The target is a bacterial DNA-binding transcriptional regulator of the ArsR family.

Target sequence: MSAEKYKDSAAVFRAFSDVKRIHIIGMLRRGERCACEILAELEISQPTLSHHMKILCDSGIVLPRKEGKWTHYSISPEGVRHAGNLLKELTDKDA

Starting antibody Fv, with its heavy chain (HC) and light chain (LC) each numbered sequentially: VH: EVQLVQSGAEVKKPGASVKVSCKASGYTYKYNFFYWVRQAPGQGLEWIGEIDTSNSVPNFNEKFKSRATLTVDTSTSTAYLELSSLRSEDTAVYYCARMPQEYYWGQGTLVTVSS VL: DIQMTQSPSSLSASVGDRVTITCKASQNIYNNVAWFQQKPGKAPKGLIRSASILLSGVPSRFSGSGSGTDFTLTISSLQPEDFATYYCQQFDSDGLTFGQGTKVEIK

Predicted structure:
Amino acid sequence: MSAEKYKDSAAVFRAFSDVKRIHIIGMLRRGERCACEILAELEISQPTLSHHMKILCDSGIVLPRKEGKWTHYSISPEGVRHAGNLLKELTDKDA
Amino acid sequence: EVQLVQSGAEVKKPGASVKVSCKASGYTYKYNFFYWVRQAPGQGLEWIGEIDTSNSVPNFNEKFKSRATLTVDTSTSTAYLELSSLRSEDTAVYYCARMPQEYYWGQGTLVTVSS
Amino acid sequence: DIQMTQSPSSLSASVGDRVTITCKASQNIYNNVAWFQQKPGKAPKGLIRSASILLSGVPSRFSGSGSGTDFTLTISSLQPEDFATYYCQQFDSDGLTFGQGTKVEIK
């Protein structure tokens, strides 16, 4: 696996490397949410949420959907499949 | 617009192999899977497997894992399903699809397995 | 494997009727459900993703609801072009499974 693929792989798992991001993922498992709904449950600032959502979206685990001026967030089933397959691939003794 | 165009119908004998192609046009996402589904005459839909085009890693329904091969040629945006050791119960229409963010299906490829 | 059980397996309805089709998952799949329409001799066509999100170009008379294990597809006023077979599909992390289908026929 190339050095570039290692960096891409690390970006995927960064989604899961923070307690707040795991909490956000848990909220999104129940359905699509807007930023305001996420903030109502979390005790973090709006800029802090924006930082976490960028990491989650850049990882491919979360998808943004713009509806006019509003951004809604949902779990990406393909991103999750990719991450699960990647974990198996990276830890396979025969790889 | 996204379009999936599959190869034409095939007639095969038991024990043979078949290779179905699916050419995609229109767009790609960062993580971009081709899904393969079949439908036997008068029956419902059955998932065969999927392939992640970003790394060519396949995932299979266990029923097909020993007989199915999934590949992708990213330069032509074409996915391939190869199914070996064909039996009469493999007679079906074979579909490729893109899902679940948007749902695009190929037109289907009839594979008939008969003596 | 996650099993998807649709009911009814078939129904007869008239144009203008409200039609409800249900799908039950064998375990919690959150909102990871899609619904498809298929007409004879044609490829399936997507209707709903993520349990309730209407796909592009799908008429607003179609709607989906549910979470967890119990999901519903509703057609608020059946049209002549809606006579078809409908499938639910789970799309959780371990693969795909389809319900057995529900055939909607002219009464």

All structures and binding outcomes described here are computational estimates, and none has been measured.

The first candidate, HC p.Val57Lys in CDR-H2, is predicted to be deleterious relative to the starting design. The valine rests against target Asn85, whereas the longer, charged lysine leaves the model without a reliable placement for the antibody. With no new contacts to inspect, the cause is unclear. The starting design remains the running best.

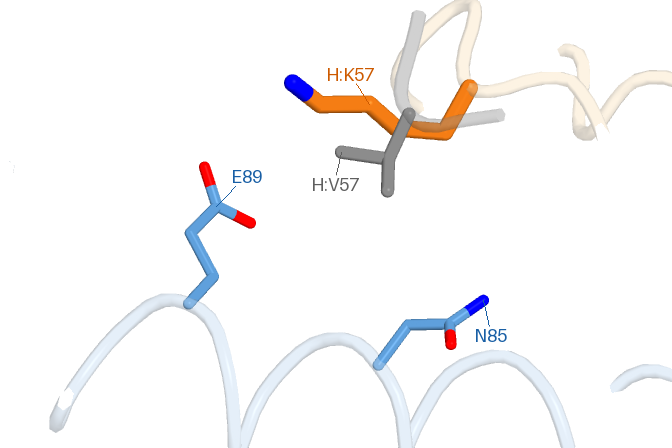
HC p.Val57Lys is shown with the old side chain in gray, the new one in orange, and target Asn85 and Glu89 in blue. The close-ups each come from a single predicted structure, whose polar contacts are dashed; the text follows the consensus of the predictions, so the two can differ.

LC p.Phe91Val, in CDR-L3, is predicted to be beneficial. Valine keeps the phenylalanine's contact with target Pro77 and adds a hydrogen bond from its backbone to target Arg81. The whole pose also shifts: HC Lys30 trades a hydrogen bond to the backbone of target Asp58 for a salt bridge with target Asp8, HC Tyr31 reaches target Asp8 and Ser59, and HC Tyr35 loses its bond to target Glu78. The smaller side chain may let the antibody settle differently. This mutation is carried forward.

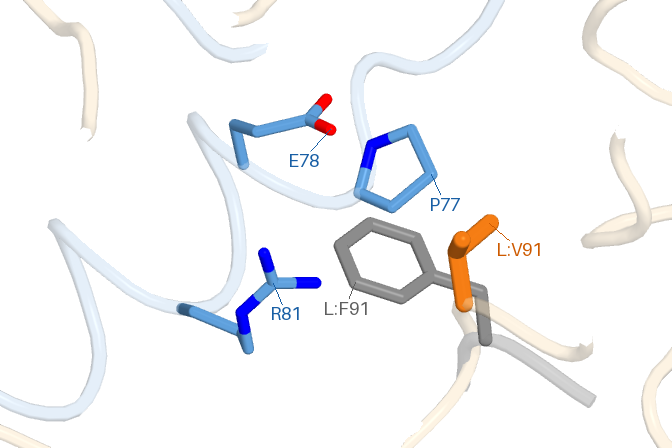
LC p.Phe91Val is shown with target Pro77, Glu78 and Arg81.

In CDR-H3, HC p.Pro100Asn is predicted to be deleterious. The proline lies against target Leu63 and Glu78, and the asparagine variant yields no trustworthy complex. Proline restricts the backbone, so removing it may loosen the loop at a cost that this version of the interface cannot repay. The running best is unchanged.

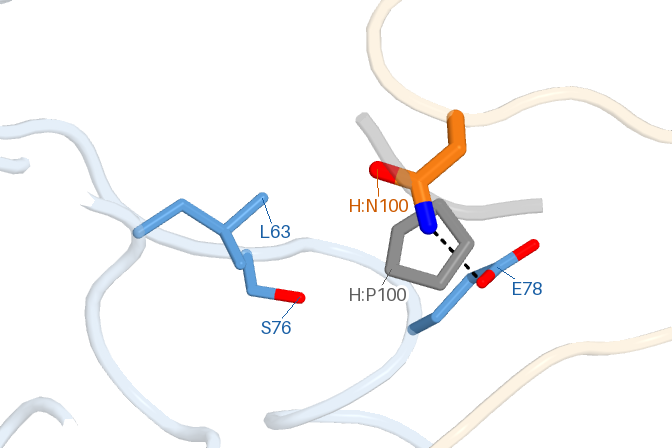
HC p.Pro100Asn appears beside target Leu63, Ser76 and Glu78.

For HC p.Asn55Asp, in CDR-H2, the prediction is strongly deleterious. The asparagine only grazes target His82, Asn85 and Glu89, and with aspartate the binding mode becomes uncertain. Because these side chains are almost the same size, charge is the likely explanation: a carboxylate here could repel target Glu89 and would be costly to shield from water. The mutation is dropped.

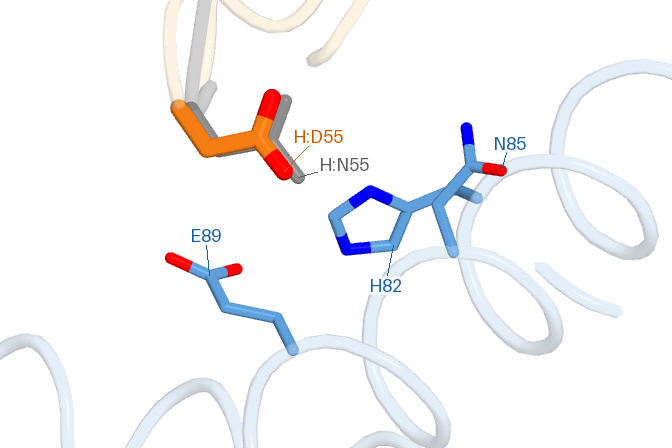
HC p.Asn55Asp is laid onto the earlier design's pose, with target His82, Asn85 and Glu89.

The candidate LC p.Ser50Arg, in CDR-L2, is predicted to be strongly deleterious. Serine makes only glancing contact with target Ser74 and Ile75, in a strand, and the arginine variant cannot be placed with confidence. Its bulk, its positive charge or both may be hard to accommodate there. The running best keeps serine.

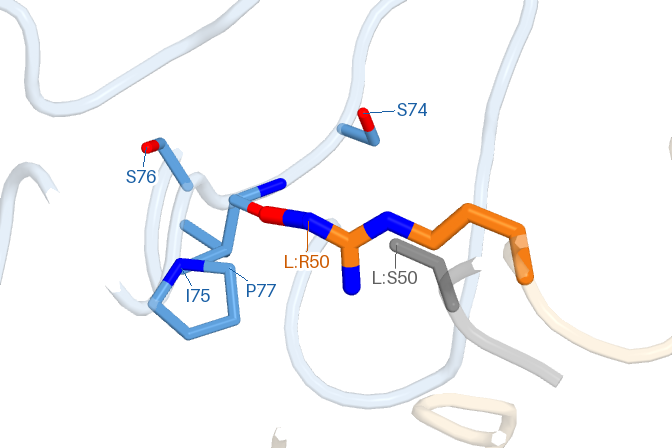
LC p.Ser50Arg is drawn with target Ser74, Ile75, Ser76 and Pro77.

Back in CDR-H3, HC p.Pro100Tyr is predicted to be highly deleterious. Proline's packing against target Leu63 and Glu78 gives way to a complex too uncertain to interpret. Like asparagine, tyrosine removes the backbone constraint, and its large ring may also crowd the site, which would fit the heavier penalty. It is not retained.

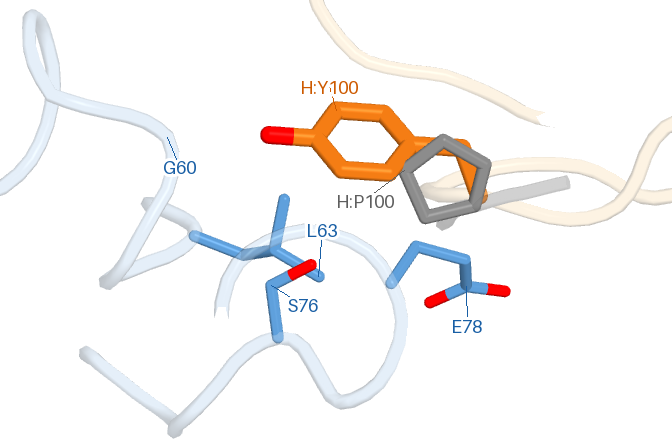
HC p.Pro100Tyr is shown with target Gly60, Leu63, Ser76 and Glu78.

HC p.Asn55Leu, in CDR-H2, is predicted to be strongly beneficial. Where asparagine merely brushed the surface, leucine packs against target His82, Asn85 and Leu86 along a helix. Nearby, HC Tyr35 gains a hydrogen bond to target Arg81 and HC Asp52 gains one to target Asn85, while HC Ser54 loses its bond to target His82. Read alongside the aspartate result, this suggests that the patch prefers a nonpolar partner, even though several of its residues are polar. Leucine joins LC Val91 in the running best.

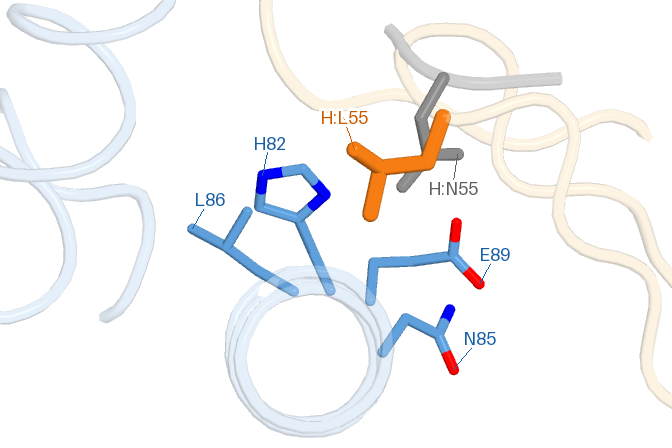
HC p.Asn55Leu appears with target His82, Asn85, Leu86 and Glu89.

In CDR-H1, the mutation HC p.Asn32Arg is predicted to be deleterious. Asparagine has no consistent contact with the target. Arginine hydrogen-bonds to target His82 and the backbone of target Ser59, bonds through its own backbone to target Glu78, and lies against that glutamate and histidine. Its neighbors lose ground, however: HC Lys30 gives up the salt bridge with target Asp8, HC Tyr29 leaves target Leu63, and HC Tyr31 leaves target Val12. These losses may outweigh the gains, so a mutated residue should not be judged by its own contacts alone. The running best stands.

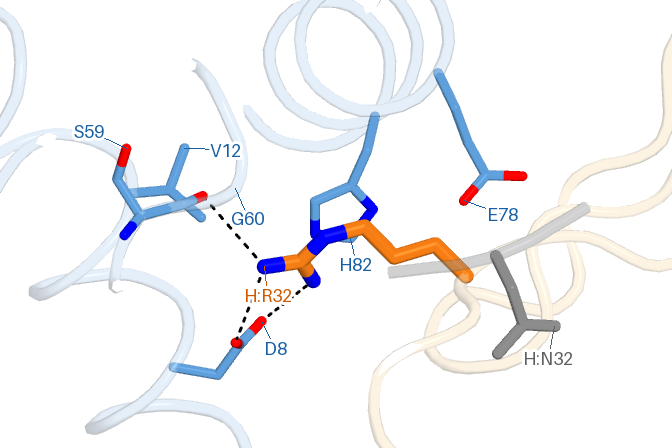
HC p.Asn32Arg is shown with target Asp8, Val12, Ser59, Gly60, Glu78 and His82.

The prediction for HC p.Gln101Ile, in CDR-H3, is neutral. Either side chain leans on target Leu63. Elsewhere, HC Tyr31 gains a hydrogen bond to the backbone of target Asp58, while the framework residue LC Arg49 loses one to target Ser74. A more hydrophobic residue seems to add little to this contact, and glutamine stays.

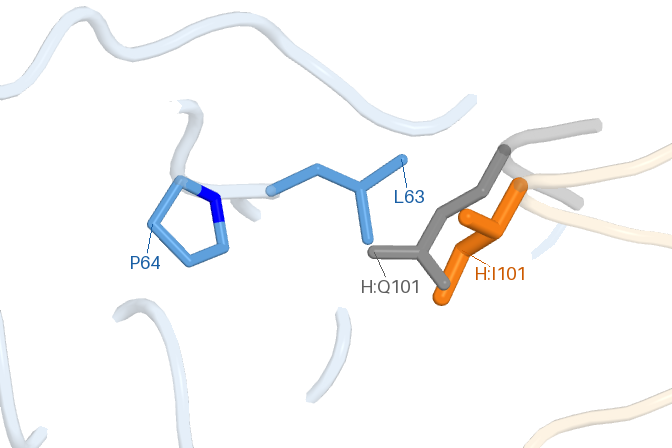
HC p.Gln101Ile is drawn beside target Leu63 and Pro64.

HC p.Pro100Asn, now made in a design carrying HC Leu55, is predicted to be beneficial. Asparagine preserves proline's packing against target Leu63 and Glu78 and adds a hydrogen bond to target Ser76, which a proline side chain cannot form. HC Gln101 gains a bond to the backbone of target Pro64. Target Glu78 loses contact with HC Met99 but acquires packing from HC Tyr35 and a bond from the HC Phe33 backbone. Only HC Leu55 distinguishes this candidate from the earlier asparagine variant, so the leucine may steady the complex enough for these polar contacts to pay off. The mutation is carried forward.

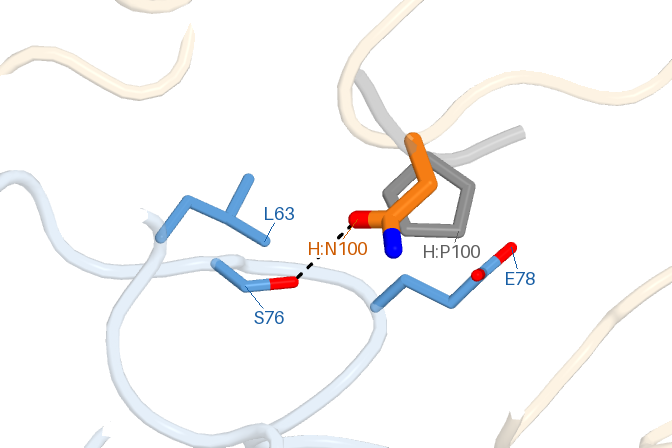
HC p.Pro100Asn is shown with target Leu63, Ser76 and Glu78.

With HC Asn100 in place, HC p.Asn32Arg is predicted to be beneficial. The asparagine at HC position 32 only skims target Glu78. Arginine engages target Ser59, Glu78 and His82 as before, and now also forms a salt bridge with target Asp8. HC Tyr31 loses its packing against target Val12, Ser59 and Gly60, but HC Lys30 keeps its salt bridge. Better charge pairing at target Asp8 plausibly explains the reversal, which shows how a change in one loop can alter the value of a change in another. This candidate becomes the running best.

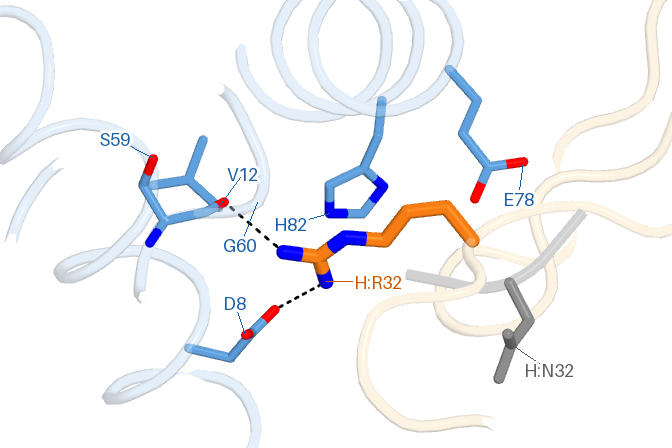
HC p.Asn32Arg appears with target Asp8, Val12, Ser59, Gly60, Glu78 and His82.

On this background, HC p.Val57Lys is predicted to be neutral. Valine now touches target Glu89, while lysine lies against target Asn85 instead, and LC Tyr30 loses contact with target Arg29. No salt bridge to the glutamate appears, a reminder that nearby opposite charges need not pair. The more developed interface may simply tolerate a substitution that the starting design could not. Valine is retained.

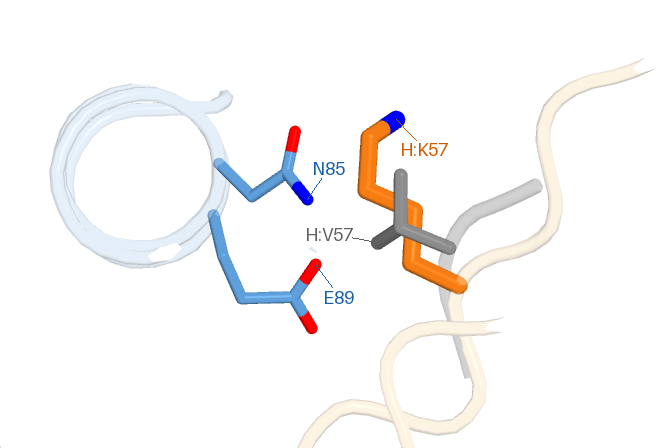
HC p.Val57Lys is drawn with target Asn85 and Glu89.

LC p.Ser50Gln, in CDR-L2, has a neutral predicted effect. Serine scarcely reaches target Ile75, whereas glutamine hydrogen-bonds to that residue's backbone and rests on target Pro77. The loss of packing between LC Tyr30 and target Arg29, or the cost of ordering a flexible side chain, may offset this. Glutamine is better tolerated than arginine was, although the differing backgrounds prevent a clean comparison. The running best does not change.

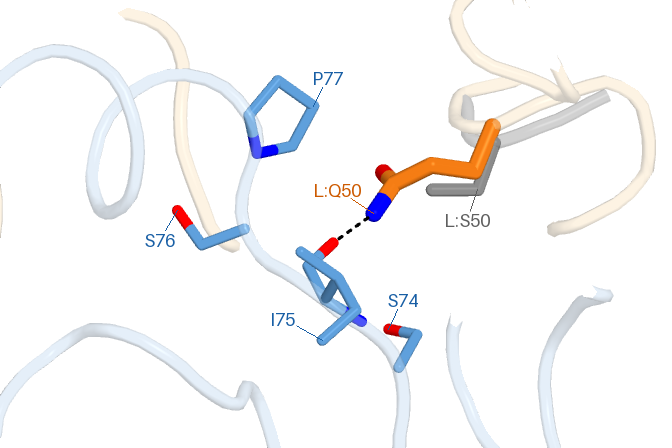
LC p.Ser50Gln is shown with target Ser74, Ile75, Ser76 and Pro77.

In CDR-L1, LC p.Tyr30Arg is predicted to be neutral. Tyrosine packs against target Arg29, and its replacement puts a positive charge close to that same arginine. One might expect a penalty, so the contacts do not explain the result; perhaps water screens the charges. Tyrosine stays.

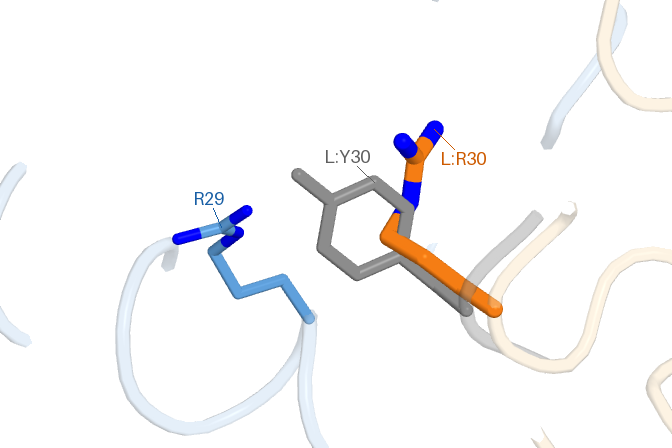
LC p.Tyr30Arg appears beside target Arg29.

The candidate LC p.Val91Met, in CDR-L3, comes out neutral in the prediction. Methionine keeps both the packing against target Pro77 and the backbone hydrogen bond to target Arg81. That arginine gains a bond from the LC Asp92 backbone and loses contact with LC Leu96. The position seems to accept either a branched or a flexible nonpolar side chain, and the running best keeps valine.

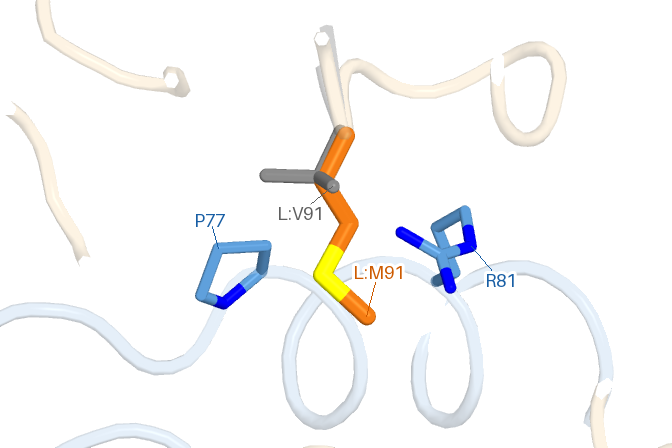
LC p.Val91Met is drawn with target Pro77 and Arg81.

HC p.Glu50Ile, in CDR-H2, is predicted to be strongly deleterious. Glutamate forms a salt bridge with target Arg81, which isoleucine can only lean against. The arginine also loses its hydrogen bond with HC Tyr35 and its packing with LC Leu96, while target Glu78 gains a bond from the HC Phe33 backbone but loses packing from HC Arg32. The likely cause is that target Arg81 is left without its countercharge, unsettling the surrounding contacts. The mutation is discarded.

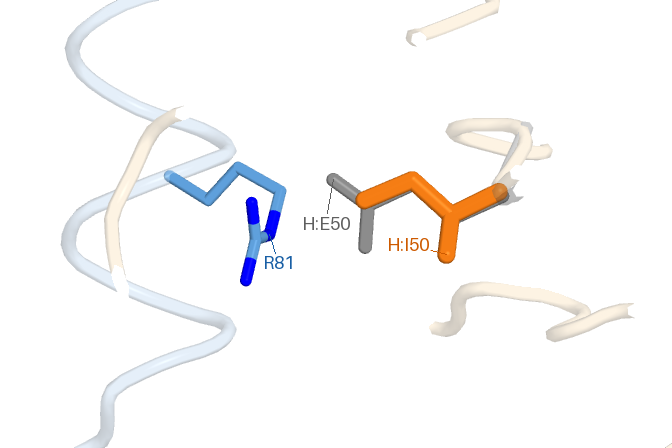
HC p.Glu50Ile is shown with target Arg81.

The best design overall combines HC p.Asn32Arg/p.Asn55Leu/p.Pro100Asn with LC p.Phe91Val. Together these mutations are predicted to be strongly beneficial relative to the start, and the interface is modelled with confidence.

Final sequence: VH: EVQLVQSGAEVKKPGASVKVSCKASGYTYKYRFFYWVRQAPGQGLEWIGEIDTSLSVPNFNEKFKSRATLTVDTSTSTAYLELSSLRSEDTAVYYCARMNQEYYWGQGTLVTVSS VL: DIQMTQSPSSLSASVGDRVTITCKASQNIYNNVAWFQQKPGKAPKGLIRSASILLSGVPSRFSGSGSGTDFTLTISSLQPEDFATYYCQQVDSDGLTFGQGTKVEIK

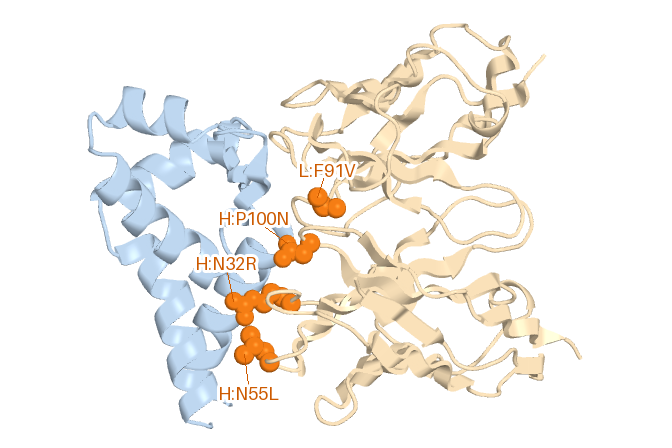
The whole final complex is shown with the target in pale blue, the binder in pale orange, and side chains that differ from the start as orange spheres.

The predictions favor a binder centered on the target helix running from Pro77 to Glu89. Target Arg81 is best served by an acidic partner at HC position 50, supported by HC Tyr35, LC Leu96 and the LC Val91 backbone. HC Phe33 lies across target Glu78, Arg81 and His82, and HC Asp52 hydrogen-bonds to target His82 and Asn85. At HC position 55, a nonpolar leucine is favored against target His82, Asn85 and Leu86, while valine or methionine suits LC position 91 beside target Pro77.

Around this core, the models favor a compact polar asparagine at HC position 100 to reach target Ser76, and an arginine at HC position 32 to join HC Lys30 at target Asp8. Both preferences depend on context: the asparagine helps once HC Leu55 is present, and the arginine once HC Asn100 is too. The substitutions tried at HC positions 57 and 101 and LC positions 30 and 50 bring no predicted gain. The predictions argue most strongly against replacing HC Glu50 with a nonpolar residue and, in the backgrounds tested, against a negative charge at HC position 55, a large aromatic ring at HC position 100 or an arginine at LC position 50.